# Mutating a nanobody against an Activator of Hsp90 ATPase homologue

The target was the Activator of Hsp90 ATPase homologue 1/2-like C-terminal domain-containing protein from Galactobacter.

Target sequence: MSATLPANEIPDDADALRVRAVLSAPVERVWDFVTEPGWFINDGQWRDHRVETPSPGRHLVIDPVYGEFEFDDVEVVPLVRYVSKGAHTGGDTAAPATITSFELTEVEGGTELIITETGFAGLGLGEAETRAAIDANVEAWILELRLAAEALAGPA

Starting nanobody, numbered sequentially along the chain: DVQLVESGGGSVQAGGSLRLSCAASGRTDGYNYMAWFRQAPGKEREFVVAINRNSGRASYADSVKGRFTISVDNAKDTVYLQMNSLKPEDTAVYYCAAASLRFFGNPEKWYWGLGTQVTVSS

Folding the sequences together gives this model.
Amino acid sequence: MSATLPANEIPDDADALRVRAVLSAPVERVWDFVTEPGWFINDGQWRDHRVETPSPGRHLVIDPVYGEFEFDDVEVVPLVRYVSKGAHTGGDTAAPATITSFELTEVEGGTELIITETGFAGLGLGEAETRAAIDANVEAWILELRLAAEALAGPA
Amino acid sequence: DVQLVESGGGSVQAGGSLRLSCAASGRTDGYNYMAWFRQAPGKEREFVVAINRNSGRASYADSVKGRFTISVDNAKDTVYLQMNSLKPEDTAVYYCAAASLRFFGNPEKWYWGLGTQVTVSS
Repeated sequence: MSATLPANEIPDDADALRVRAVLSAPVERVWDFVTEPGWFINDGQWRDHRVETPSPGRHLVIDPVYGEFEFDDVEVVPLVRYVSKGAHTGGDTAAPATITSFELTEVEGGTELIITETGFAGLGLGEAETRAAIDANVEAWILELRLAAEALAGPA
Repeated sequence: DVQLVESGGGSVQAGGSLRLSCAASGRTDGYNYMAWFRQAPGKEREFVVAINRNSGRASYADSVKGRFTISVDNAKDTVYLQMNSLKPEDTAVYYCAAASLRFFGNPEKWYWGLGTQVTVSS
């Protein structure tokens, strides 16, 4: 990361987080990256996953250590916005999950990626635990953005 | 895998203090978030506090804010919970937990210790 690090753009008392970064890659390349299911399922370093798509818009990410994560596409506007609900852990699509939006904008020097995650209050957590979950996911998205920036740096 | 071992539990009178420890072993790289939960008999497990191990930022449940302090010793991979001004309602088994991935709202993906008993008598 160079001079500016991402930070949460939404007040701490909201049921949401938002972070952003400019990635040094064309919008098409960033789109392919952020629409790969499970690209953000990492434990501080890059992890490879097996991905299955049992039906349109439903994706199963299979990690040999952490198990299975299920995601549903909520909205797909090519090259502009991808909205996903997940992970539905334990293979249970009825399990509560947050909703994550990836928004792309072409800018000087690359692509701006805005990540918004909402719906933490619906997870069945108490108020303080919800605040802790939001804080934890802000830190996690910052790390995931660093990994994405590293992966997307340089020619395709 | 991560293994978590709690210690420091015991019995104390109301107003007293205890310090819990949670020692992590195994692969502790790649996760930054650790938490304490507690469970009293007949009640659901309750969030107490969580800390980011790198930044030191902590989020406390309102019921313990101002009385409990979490800290970390990264050289020992150990997290501490200093519990002051203890009340009978703090009586519970205290569990240490660690999240290795981005939070997904399901603790089944977390690592958990076996717990340590804290008893506060009036």

All structures and binding effects here were computational predictions, not experimental measurements.

## Design 1: N52Y, F103L

In the starting binder, N52 in CDR2 hydrogen-bonded to target E139, while F103 in CDR3 rested against target L123, L125 and A133. The mutant ranked lower, so the start remained the running best.

Y52 lay along target D135, A136 and E139 without the E139 bond, and L103 moved to target F69. Losing either the bond or the aromatic packing could have been responsible.

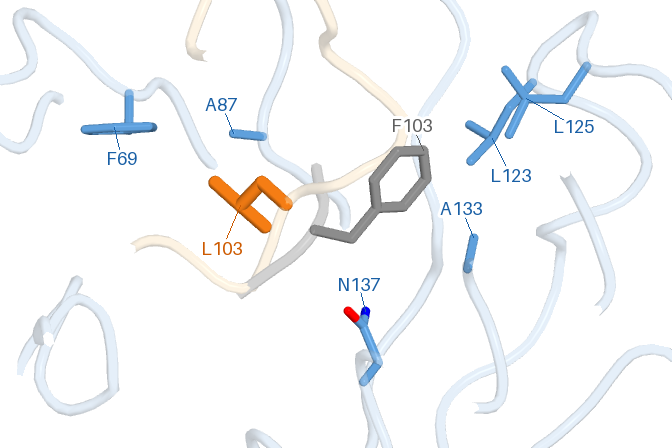
F103L near target F69, L123, L125 and A133, with the old side chain gray, the new one orange and target residues blue. Throughout, dashed lines are the polar contacts of just the one model drawn; only those that persist from model to model count as bonds in the text.

## Design 2: G30E, R102N

Binder G30 in CDR1 grazed target D43 and G44. R102 in CDR3 lay against target F40, A140 and W141 and formed a salt bridge with E117. Computed binding went down sharply, and both mutations were dropped.

No reliable pose emerged. Asparagine lacks arginine's reach and charge, a plausible cause, though G30E may have contributed.

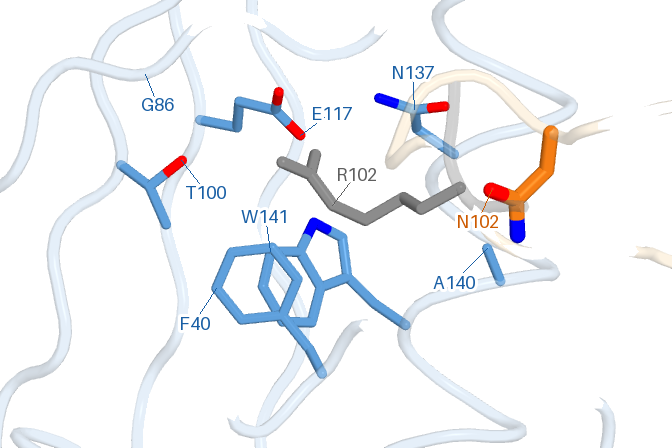
R102N with target F40, E117, A140 and W141.

## Design 3: A50D, N52D

In CDR2, A50 lightly touched target A132, and N52 bonded to target E139. The predicted effect was strongly negative, leaving the start in place.

The binding pose was uncertain, but the added carboxylates may have been repelled by the target helix carrying D135 and E139.

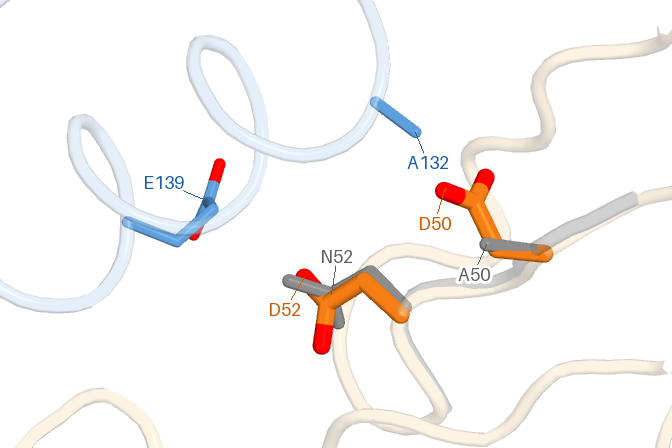
A50D and N52D laid onto the earlier pose, beside target A132 and E139.

## Design 4: A50S, R102T

Binder A50 brushed target A132, while R102 reached target F40, W141 and E117. This pair ranked far lower than the start and was discarded.

There was no dependable pose to interpret. Short, neutral threonine probably could not replace arginine's contacts, although A50S was not tested alone.

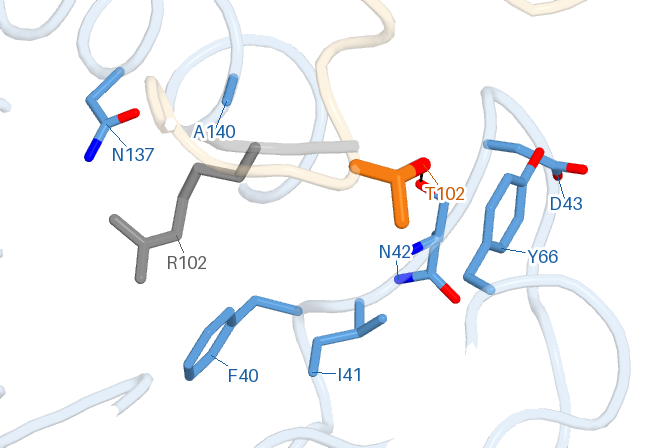
R102T with target F40, I41, N137 and A140.

## Design 5: F103W, P107R

In CDR3, F103 contacted target L123, L125 and A133, whereas P107 had no consistent partner. Predicted binding was stronger, and this became the running best.

W103 kept the backbone hydrogen bond to target N137 and spread across L125, E129, A132, A133 and A136. R107 formed a salt bridge with target E129. Small alanines leave room for a broad ring against a helix, so wider packing, charge pairing or both likely helped.

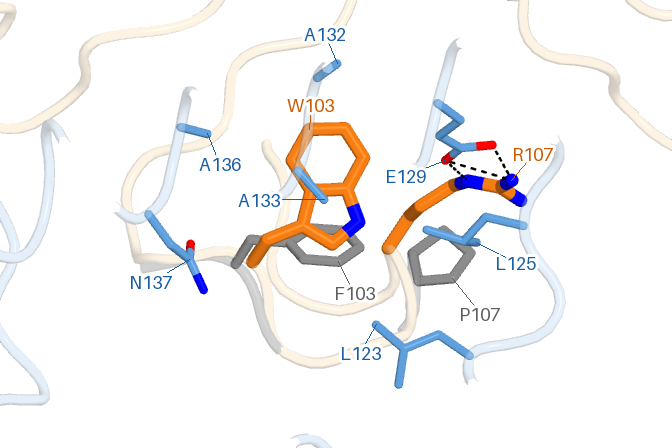
F103W and P107R with target L125, E129, A133 and N137.

## Design 6: N52S, R57S

Binder N52 now only grazed target E139, and its CDR2 neighbor R57 paired with target D135. Computed binding went up, and both serines were carried forward.

S52 hydrogen-bonded to target E139, while S57 had no stable contact. Binder S59 and W103 gained hydrogen bonds to the target's A128 backbone and E129, respectively. These may have outweighed the lost salt bridges to target D135 and E117.

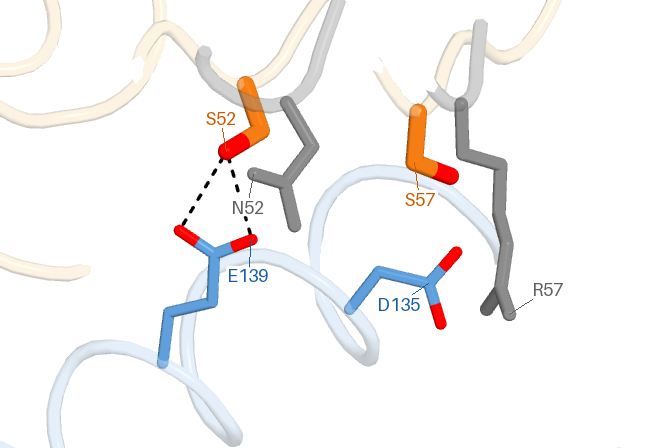
N52S and R57S with target D135 and E139.

## Design 7: S59R, K109R

S59 in CDR2 bonded to the target's A128 backbone. K109 in CDR3 bonded to the backbone of target Y66 and E68 and leaned on F69. The pair was predicted to be harmless but no help, so design 6 stayed the running best.

R59 gained salt bridges to target D12 and D135 but sat near positively charged R131. R109 retained target E68 and F69 but lost the Y66 bond. Gains and costs may have canceled.

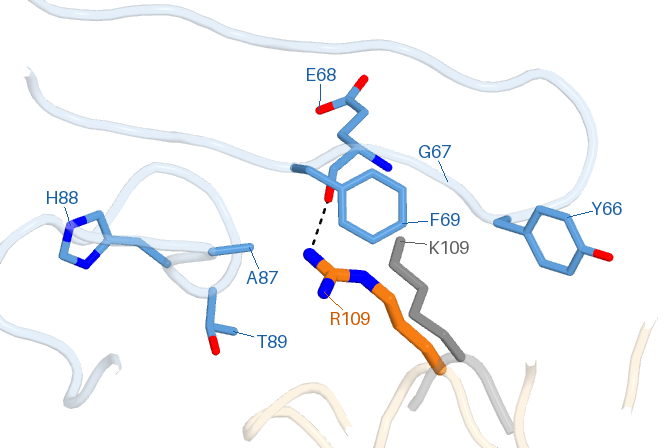
K109R with target Y66, E68 and F69.

## Design 8: Y31R, G105A, K109L, W110R

Y31 in CDR1 had no regular contact. In CDR3, G105 skimmed target L123 and L125, K109 engaged target Y66, E68 and F69, and W110 brushed target E129. The predicted effect was positive, and all four mutations entered the running best.

R110 formed a salt bridge with target E129, L109 lay against target F69, and R31 and A105 made only light contacts. The pose shifted, placing binder W103 on target I41, F69 and A87, and binder F104 on target E129, A132 and A133. The new charge pair and rearranged aromatics plausibly helped, but no single mutation could be credited.

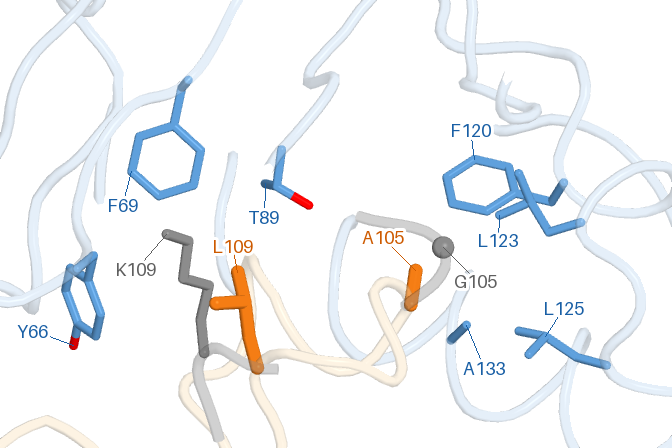
K109L and G105A with target F69, L123, L125 and A133.

## Design 9: R31Y, F104E

Binder R31 grazed target V65 and Y66, while F104 covered target E129, A132 and A133. Predicted binding was much weaker than for design 8, which was retained.

The pose moved, and neither new residue held a contact. Putting a carboxylate in place of a ring beside two alanines and a glutamate seemed the likelier problem.

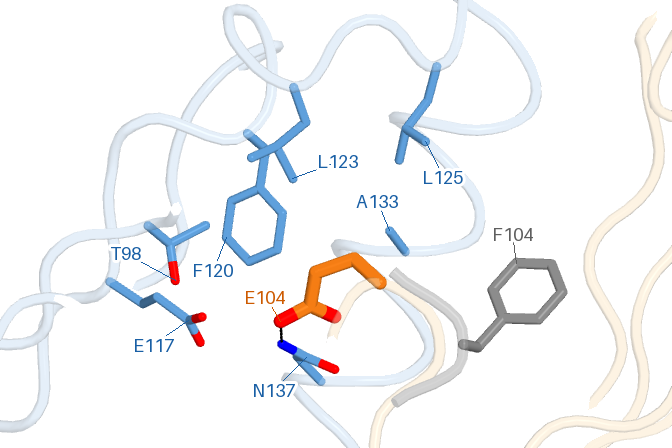
F104E near target L123, L125 and A133, with the old binder laid onto the new pose.

## Design 10: S100W, R102M, F104M, R110E

In CDR3, S100 brushed target Y66, F104 lay on the target helix around A132, and R102 and R110 paired with target E117 and E129, respectively. The combination ranked lower and was not kept.

In a shifted pose, W100 met target D43, M102 stayed against target F40 and W141, M104 moved toward target F69, and E110 met target Y66. The new contacts apparently did not make up for losing both arginines' salt bridges and some hydrogen bonding to target E139.

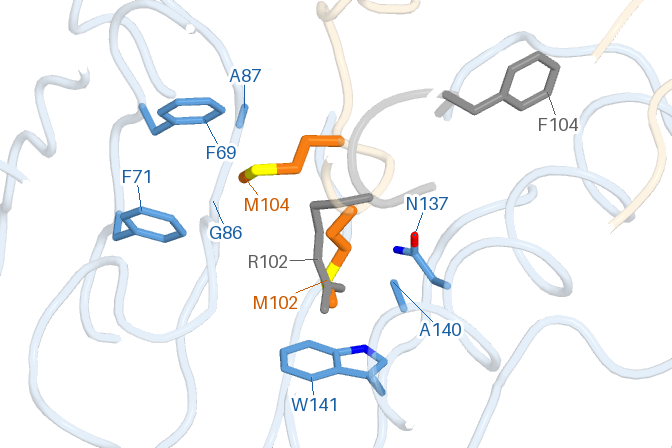
R102M and F104M with target F69, A87, A140 and W141.

## Design 11: S55T, F104L

S55 in CDR2 bonded to target E139 through both backbone and side chain, and binder F104 covered target A132 and A133. Computed binding went down steeply, leaving the running best unchanged.

As the binder shifted, T55 hardly reached target E139, and L104 only skimmed target F69 and A87. Hydrophobicity alone may not have sufficed at 104, though threonine's extra methyl could also have disrupted the hydrogen bonds.

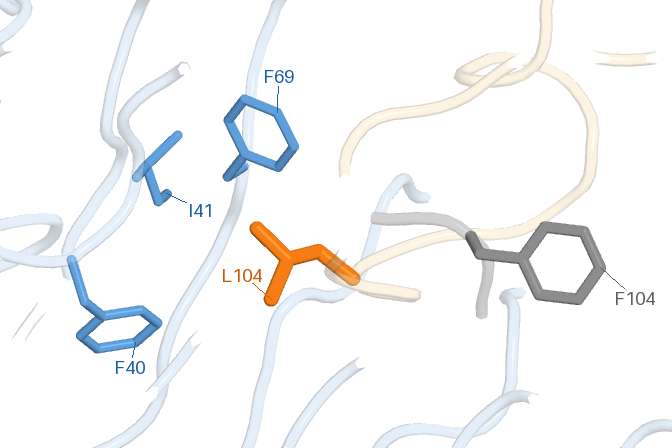
F104L near target F40, I41 and F69, with the old binder laid onto the new pose.

## Design 12: N54Q, F104Y

N54 in CDR2 hydrogen-bonded to target E139, and binder F104 sat farther along the same helix. These mutations were predicted to be very harmful and were dropped.

In the altered pose, Q54 lost its bond and Y104 merely grazed target G86 and A87. The previous arrangement perhaps had little room for a longer amide or an added hydroxyl.

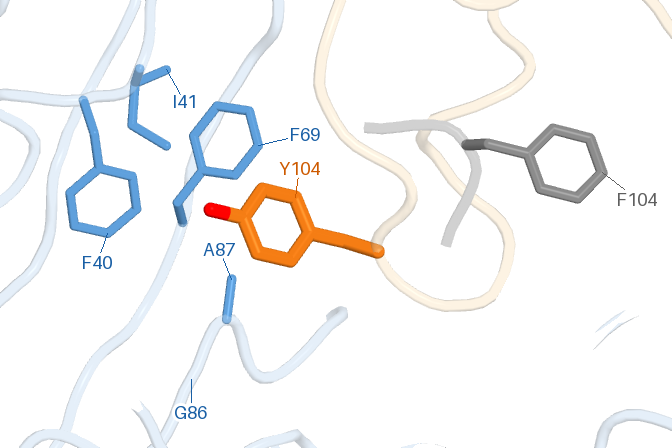
F104Y near target F69, G86 and A87, with the old binder laid onto the new pose.

## Design 13: R102L, A105G

Binder R102 combined packing against target F40, A140 and W141 with the E117 salt bridge. A105 lightly touched target L123, L125 and A133. This design ranked far lower, so design 8 stood.

L102 preserved the packing but not the salt bridge, G105 lost contact, and the pose changed. The missing charge or a more flexible loop could have been responsible.

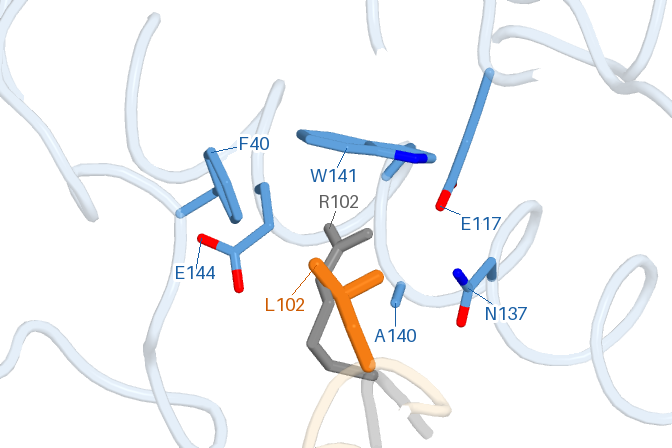
R102L with target F40, E117, A140 and W141.

## Design 14: R107Y, R110I

Binder R107 bonded to the target's G124 backbone and rested on L125, while R110 paired with target E129. The predicted effect was strongly negative, and neither mutation was kept.

The binder moved, with Y107 hydrogen-bonding to target E129 and I110 finding no lasting partner. A neutral hydrogen bond was probably a poor substitute for the arginines' contacts.

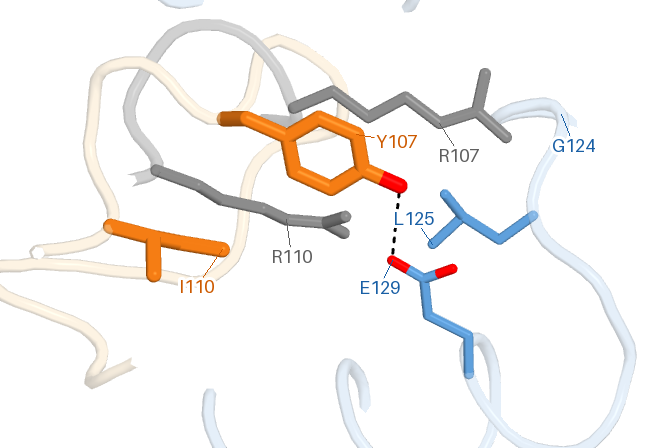
R107Y and R110I with target G124, L125 and E129.

## Design 15: Y33F, N54Y, S55V, R107Y

All four original residues made hydrogen bonds: Y33 in CDR1 to the target's A132 backbone, N54 and S55 to target E139, and R107 to the target's G124 backbone. Predicted binding was far weaker, and the set was discarded.

F33 kept its packing, Y54 lay against target E139 and I142, V55 touched target V138, and Y107 bonded to target E129. The original hydrogen bonds disappeared as the pose shifted, suggesting that nonpolar contact could not replace them.

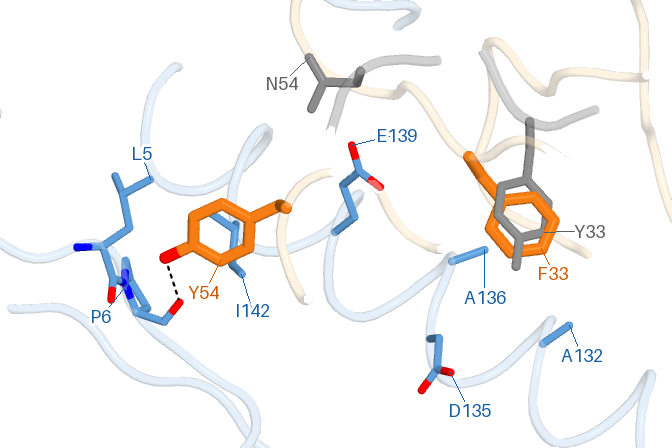
Y33F and N54Y with target A132, A136, E139 and I142.

## What the predictions favored

Design 8 was best overall and ranked far higher than the start, with a confidently predicted interface. It carried Y31R, N52S, R57S, F103W, G105A, P107R, K109L and W110R.

Final sequence: DVQLVESGGGSVQAGGSLRLSCAASGRTDGRNYMAWFRQAPGKEREFVVAISRNSGSASYADSVKGRFTISVDNAKDTVYLQMNSLKPEDTAVYYCAAASLRWFANRELRYWGLGTQVTVSS

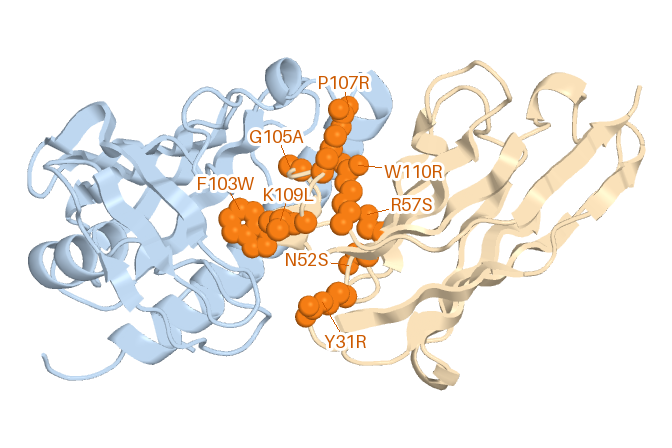
The final complex, with the target pale blue, the binder pale orange and side chains that differ from the start as orange spheres.

Mutations always came in groups, so preferences at single positions were inferred. In CDR3, the predictions favored tryptophan at 103 against target I41, F69 and A87, and phenylalanine at 104 over target A132 and A133, with binder L101 and L109 adding nonpolar contact. They also favored arginines: R102 along target F40 and W141 to E117, R107 at the target's G124 backbone, and R110 beside target E129.

Along the target's helix, they favored small, neutral hydrogen-bond donors at binder 52, 54 and 55 around E139, supported by binder Y33 and S59 and framework F37 and F47.

They disfavored designs that replaced binder R102 or F104, removed the arginines at 107 or 110, enlarged the side chains around target E139, or placed acidic residues against that already acidic helix.